Mutations in a minibinder against Protein K3

The target was Protein K3 from Chordopoxvirinae: MLAFCYSLPNAGDVIKGRVYEKDYALYIYLFDYPHFEAILAESVKMHMDRYVEYRDKLVGKTVKVKVIRVDYTKGYIDVNYKRMCRHQ

The starting design was a 91-residue minibinder: SDEDEALEIVEQLGEVEEEDQARIRRLLRRRLRVAERMARRLAGQGTEGAREAAKAVEVLRRLLKSPRPIPAGQVFALRVEMKRAVRAIRQ

The predicted pose of the binder on its target:
């Protein structure tokens, strides 16, 4: 994928996408940036046994995510799905 | 709505903050060494366990070569899959 040929979001942007799973990680298909893979950068503070159950419940859902980092050379987008409702 | 349901799930997953990538990568390197030993032991057997061990090695090598932050949840899921592979070998 040629990242310099397509628009990329900026850090701090709040955008929508759909959650999917790839290689045991959660990714977001970004509706406005379909050419790039957005990985969900998450911190988990629960027991490993519970994580997989809750992760599977997220797959397929439409979510709002905040862009944390963008690698403009490689087109990597890191997003976080928390903080829409709290002083952020 | 999907957003409301996702928010509820996210709250149960816990707080989202910067991951300790150095700690995560150290753990994955240790797990890779185990997976490589398993894959070598099972090489050529054509069993489900051999296939799962090879997949774990491939995924772990790819993750450790990438500069991209590795989510903690991915580490948990890989650990679950490695446990399944071990059980398949013992059967």
């Amino acid at each position: 994928m040629l990242a310099f040929c397509y628009s990329l979001p900026n850090a701090g942007d709040v955008i929508k996408g759909r959650v999917y799973e790839k290689d045991y990680a959660l990714y977001i298909y970004l509706f406005d940036y379909p050419h790039f893979e957005a990985i969900l950068a998450e911190s988990v503070k629960m027991h490993m046994d519970r994580y997989v159950e809750y992760r599977d419940k997220l797959v397929g859902k439409t979510v709002k995510v905040k862009v944390i980092r963008v690698d403009y050379t490689k087109g990597y987008i890191d997003v976080n799905y928390k903080r829409m409702c709290r002083h952020q | 709505s999907d957003e409301d349901e996702a928010l509820e799930i996210v709250e149960q997953l816990g707080e989202v903050e910067e991951e300790d990538q150095a700690r995560i990568r150290r753990l994955l390197r240790r797990r890779l060494r185990v997976a490589e030993r398993m894959a070598r032991r099972l090489a050529g057997q054509g069993t489900e366990g051999a296939r799962e061990a090879a997949k774990a090695v491939e995924v772990l090598r790819r993750l450790l070569k990438s500069p991209r932050p590795i989510p903690a949840g991915q580490v948990f899921a890989l650990r679950v899959e490695m446990k399944r592979a071990v059980r398949a070998i013992r059967q």

All structures and effects on binding were computed predictions rather than measurements.

The first step was R62K in the binder's third helix, where arginine formed a salt bridge with target D23. It made no appreciable difference to predicted complex formation, and the starting design remained the current lead. Lysine kept the bridge, suggesting that either positive side chain could serve.

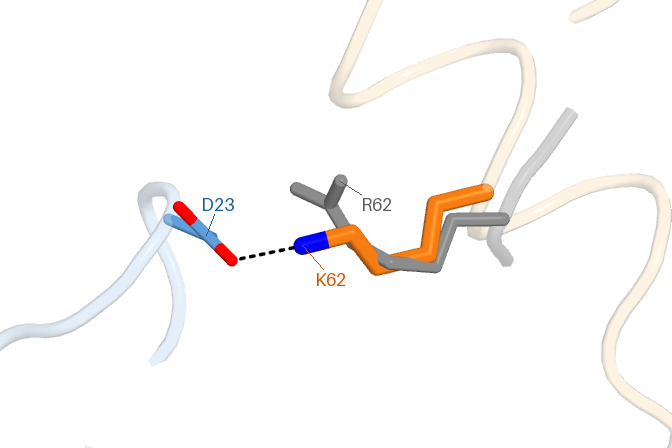
R62K beside target D23, with the old side chain gray, the new one orange and target residues blue. Each close-up shows one of several predicted models, with close polar atoms joined by dashes; a bond that most other predictions lack is treated as absent in the text.

Next came R68V. This loop arginine hydrogen-bonded to the backbone of target E37 and I77, lay against I39 and Y76, and paired with D78. The sequence containing R68V was predicted to bind more loosely and was dropped. No reliable complex emerged, plausibly because valine lacks the reach and charge for those interactions.

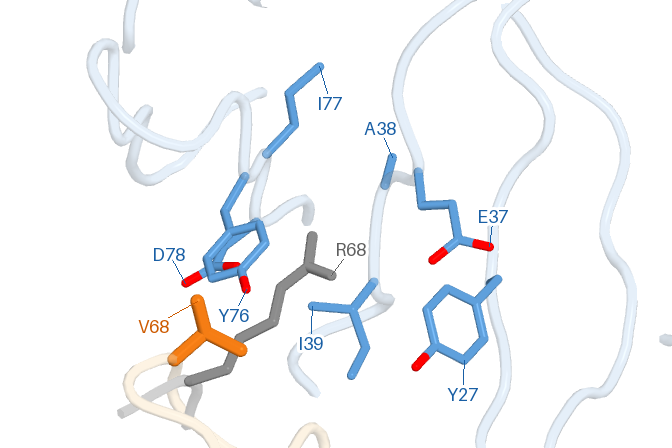
R68V laid onto the earlier pose, near target E37, I39, Y76 and D78.

V16Q changed a binder loop residue that rested on target N80. The variant underperformed the current lead in predicted binding and was set aside. Its placement was uncertain, and the single original contact offered little explanation.

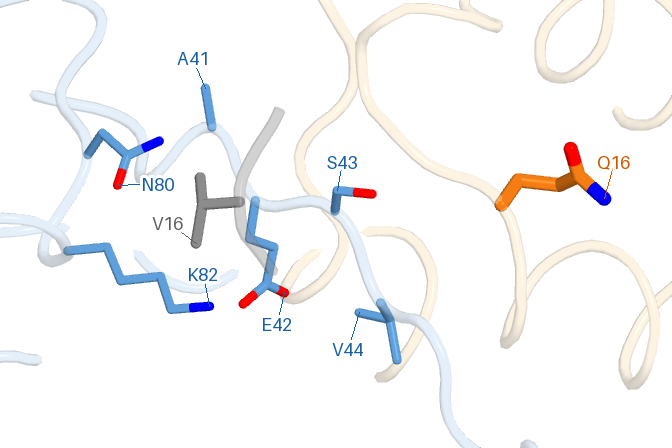
V16Q laid onto the earlier pose, near target S43 and N80.

The next step combined I9Y, E15P, R68A and Q74R. Binder I9 touched target Y54, K57, L58 and K61, E15 paired with target K45, R68 held the patch around target D78, and Q74 met target D23, Y24 and A25. In a word, the prediction was worse, and none was kept. The binder could not be placed reliably. Losing R68 was a plausible cause, given R68V, but the effects could not be separated.

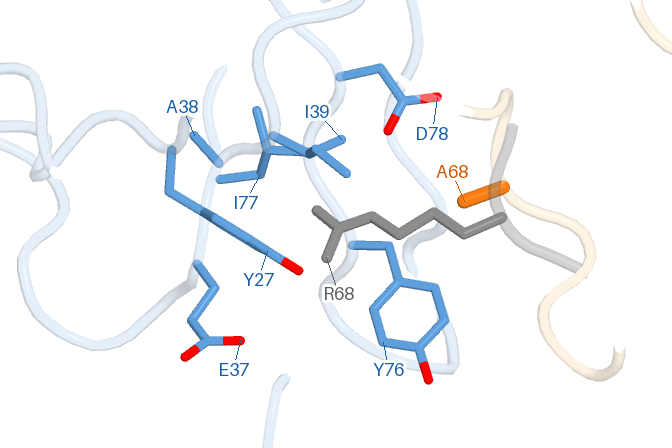
R68A laid onto the earlier pose, near target E37, I39, Y76 and D78.

L13D, E15Q, R68I and V80W followed together. Binder L13 sat against target M46, Y51 and Y54, V80 touched target M48, and E15 and R68 made their salt bridges. The set left a weaker predicted binder, with no dependable pose, and was discarded. Removing R68 or putting a charge against hydrophobic residues may have contributed.

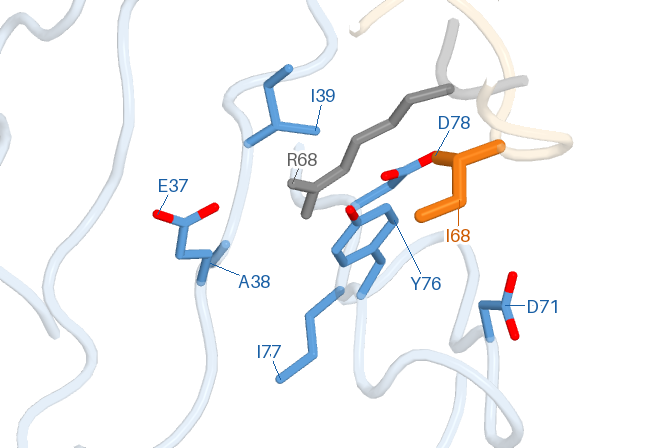
R68I near target I39, Y76 and D78.

L13I altered only the first-helix leucine that met target M46, Y51 and Y54. Following this mutation, the binder was expected to bind more tightly, and it became the current lead. Isoleucine kept target Y51 and Y54 but not M46. Binder L7 gained contact with target M84 and V10 a backbone hydrogen bond to target R83, while E17 lost its bridge to target K45. The beta-branched side chain may have seated the helix more favorably.

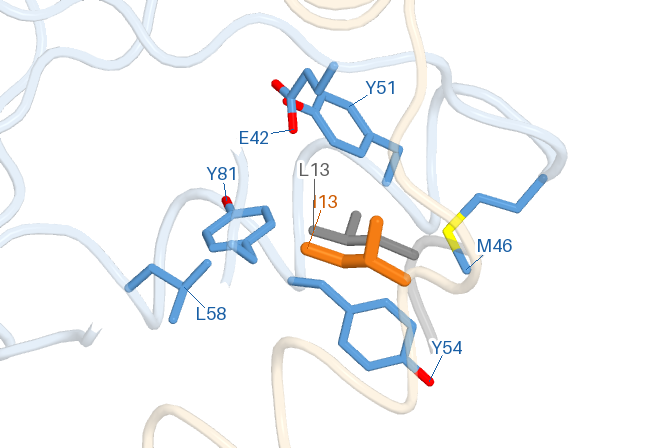
L13I near target M46, Y51 and Y54.

P69D replaced a binder loop proline that grazed target R69 and D78. Predicted complex formation was essentially unaffected, so proline stayed. Aspartate made no lasting target contact, suggesting that the position contributed little in this pose.

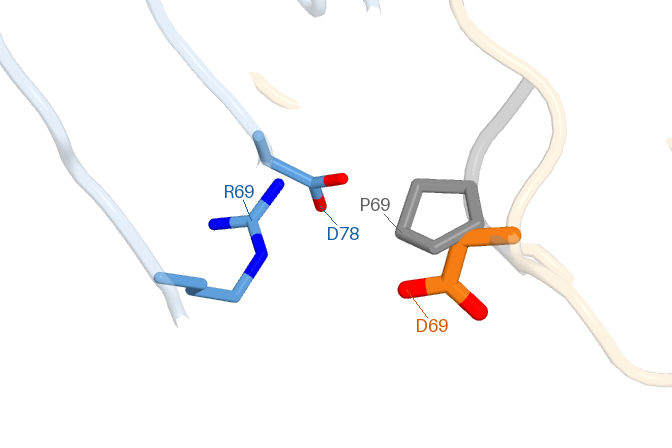
P69D near target R69 and D78.

I9M changed the first-helix residue lying against target Y54, K57, L58 and K61. This sequence was predicted to bind more loosely than the current lead and was not kept. No trustworthy pose was obtained. Methionine is also hydrophobic, so isoleucine's compact, branched shape may have mattered.

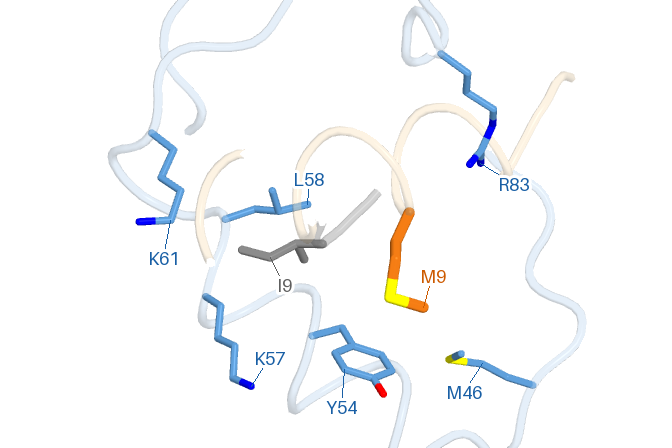
I9M laid onto the earlier pose, near target Y54, K57, L58 and K61.

A6V enlarged a first-helix residue that touched target K61. The variant's modelled binding paralleled that of the current lead, which was retained. Valine also reached target L58 and V63, but binder D2 and E3 lost contacts with target T62, perhaps cancelling the benefit.

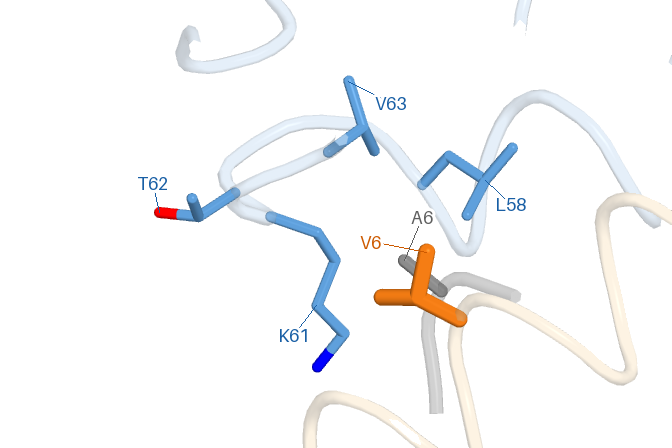
A6V near target L58, K61, T62 and V63.

L7P replaced the first-helix leucine resting on target M84. The predicted result was worse, and leucine stayed. The complex was poorly defined, possibly because proline, which cannot donate a backbone hydrogen bond, disturbed the helix.

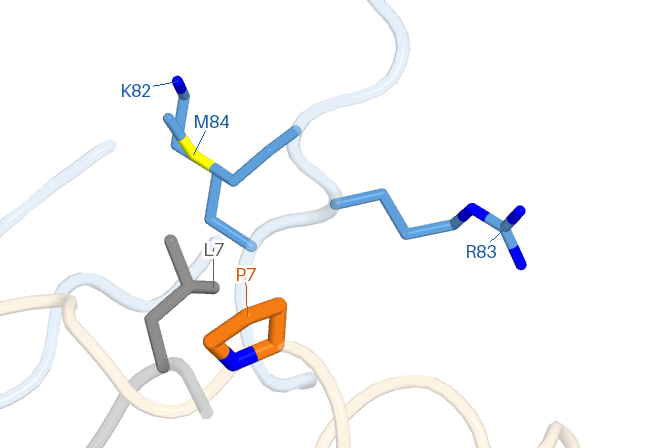
L7P near target K82, R83 and M84.

E81W changed a fourth-helix glutamate that leaned on target Y24. It left an about equally good predicted binder and was not adopted. Tryptophan touched the same tyrosine, while binder V10 and G14 lost backbone hydrogen bonds to target R83. The large ring apparently offered no net advantage.

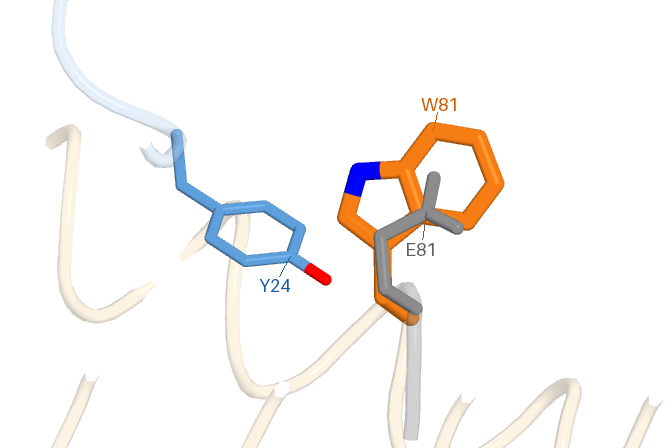
E81W beside target Y24.

Q74A shortened the fourth-helix glutamine that hydrogen-bonded to the backbone of target D23 and touched Y24 and A25. Following the mutation, the binder was expected to bind less tightly, so glutamine stayed. There was no reliable pose, and alanine's inability to make that side-chain hydrogen bond was a likely reason.

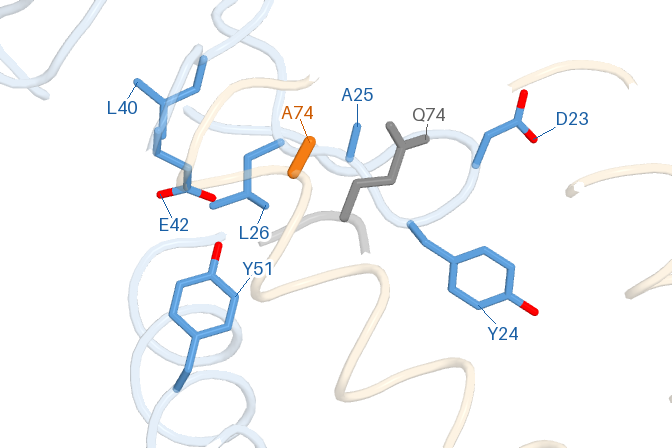
Q74A laid onto the earlier pose, near target D23, Y24 and A25.

G73A added a methyl group to a fourth-helix glycine that only brushed target Y24, E42, V44 and Y51. The consequence for predicted complex formation was a large gain, and this variant became the current lead. Alanine nestled against target A41, and their backbones formed a hydrogen bond. The pose shifted, bringing binder P69 onto target Y76 and binder F76 onto target M46, while binder D2 and E3 lost contacts. Alanine may have both steadied the helix and filled a small gap.

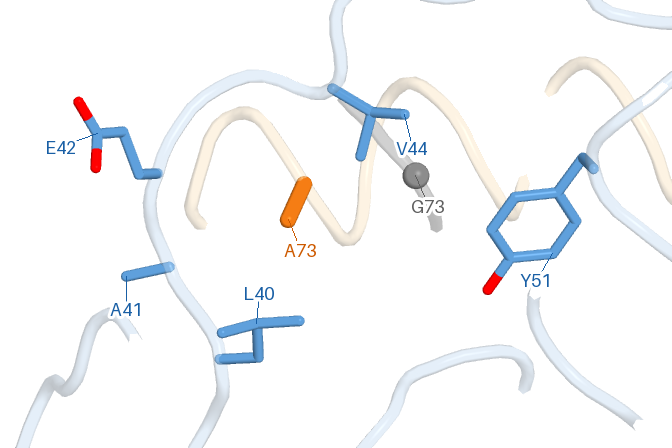
G73A near target A41, E42, V44 and Y51.

V59I enlarged a third-helix valine lying against target D23 and Y24. The sequence containing it was predicted to bind far more loosely and was rejected. Isoleucine touched the same residues, but the pose moved, and binder A73 lost its backbone hydrogen bond to target A41 and binder P69 its contact with target Y76. The site probably had little room for an extra carbon.

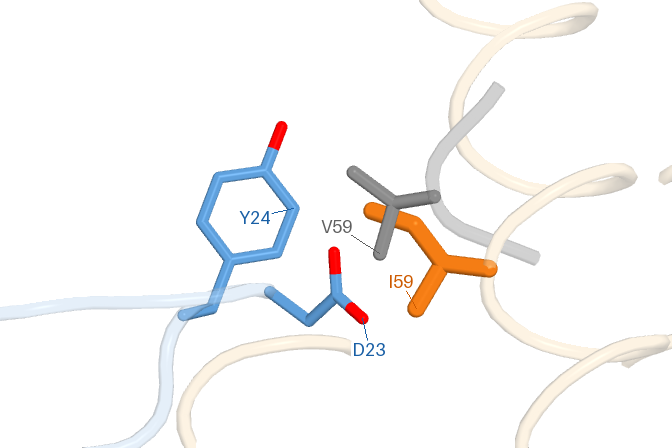
V59I beside target D23 and Y24.

E52L, Q74E, F76A and R84P were made together. Binder E52 skimmed target Y24, and Q74 met target D23, A25 and I39. Binder F76 lay among target V44, M46, M48 and Y51, while R84 touched target V52 near the like-charged R55. The variant fell far short of the current lead in predicted binding and was dropped. It had no settled placement. Loss of the aromatic ring, a negative charge near target D23 and a proline within a helix were all plausible causes, none tested alone.

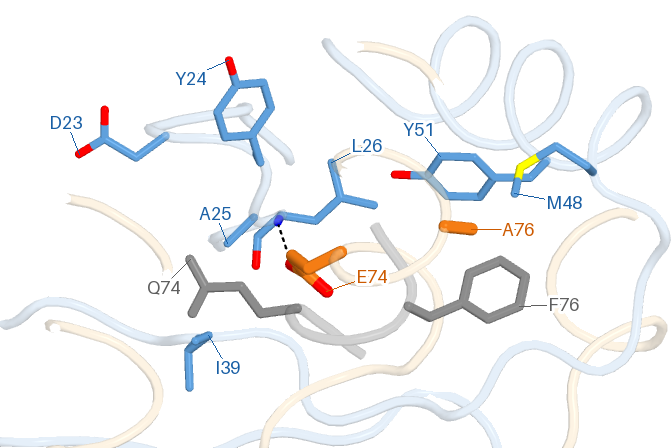
Q74E and F76A near target D23, A25, I39, M48 and Y51.

Another step combined E52R, P71R, L78V and R79M. Binder E52 lightly touched target Y24, and loop residue P71 rested on target I39 and A41. In the fourth helix, L78 met target Y24 and R79 met target M48. In a word, the prediction was better, and all four were carried forward. R71 kept contact with target A41 and formed a salt bridge with target D78, despite the positive target R69 nearby. Binder R52, V78 and M79 made only glancing contacts. Binder A56 gained a backbone hydrogen bond to target Y24, and Q74 switched its hydrogen bond from target D23 to Y27. The new bridge may have helped, but no mutation could be credited individually.

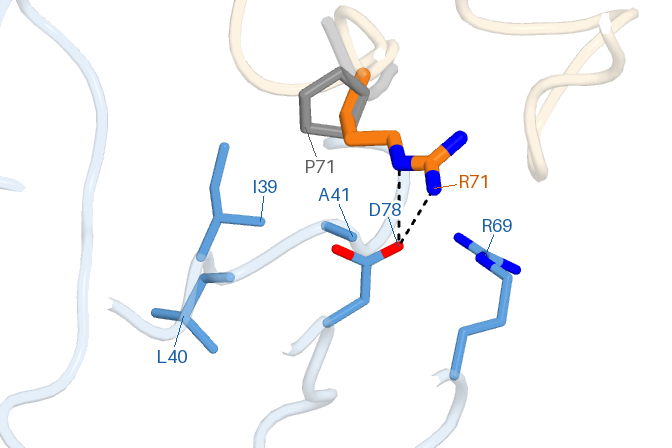
P71R near target I39, A41, R69 and D78.

The best design carried L13I, E52R, P71R, G73A, L78V and R79M, and its predicted binding ranked far above that of the start: SDEDEALEIVEQIGEVEEEDQARIRRLLRRRLRVAERMARRLAGQGTEGARRAAKAVEVLRRLLKSPRPIRAAQVFAVMVEMKRAVRAIRQ

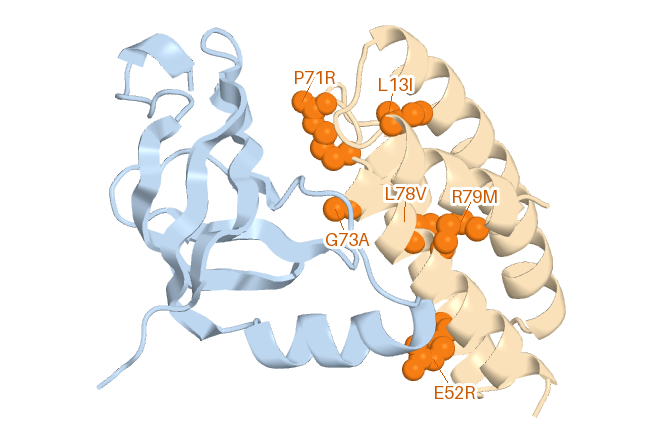
The final complex, with the target pale blue, the binder pale orange and the mutated side chains as orange spheres.

Overall, the predictions favored an interface carried by the binder's third and fourth helices and the loop between them. They favored arginine at binder position 68 for target D78 and the nearby backbone, alanine at 73 against target A41, a hydrogen-bonding glutamine at 74, and a compact valine at 59 beside target D23 and Y24. Either arginine or lysine served at 62. In the best design, binder F76, A77 and V80 covered the hydrophobic surface around target M48 and Y51, and binder E15, R71, E81 and R87 added salt bridges, though their individual value was not established.

The predictions argued against short hydrophobic replacements for binder R68, extra bulk at 59, alanine at 74, glutamine at 16 and proline within a helix. Isoleucine was preferred at binder positions 9 and 13 when tested, although the first helix was no longer among the main contacts in the final complex.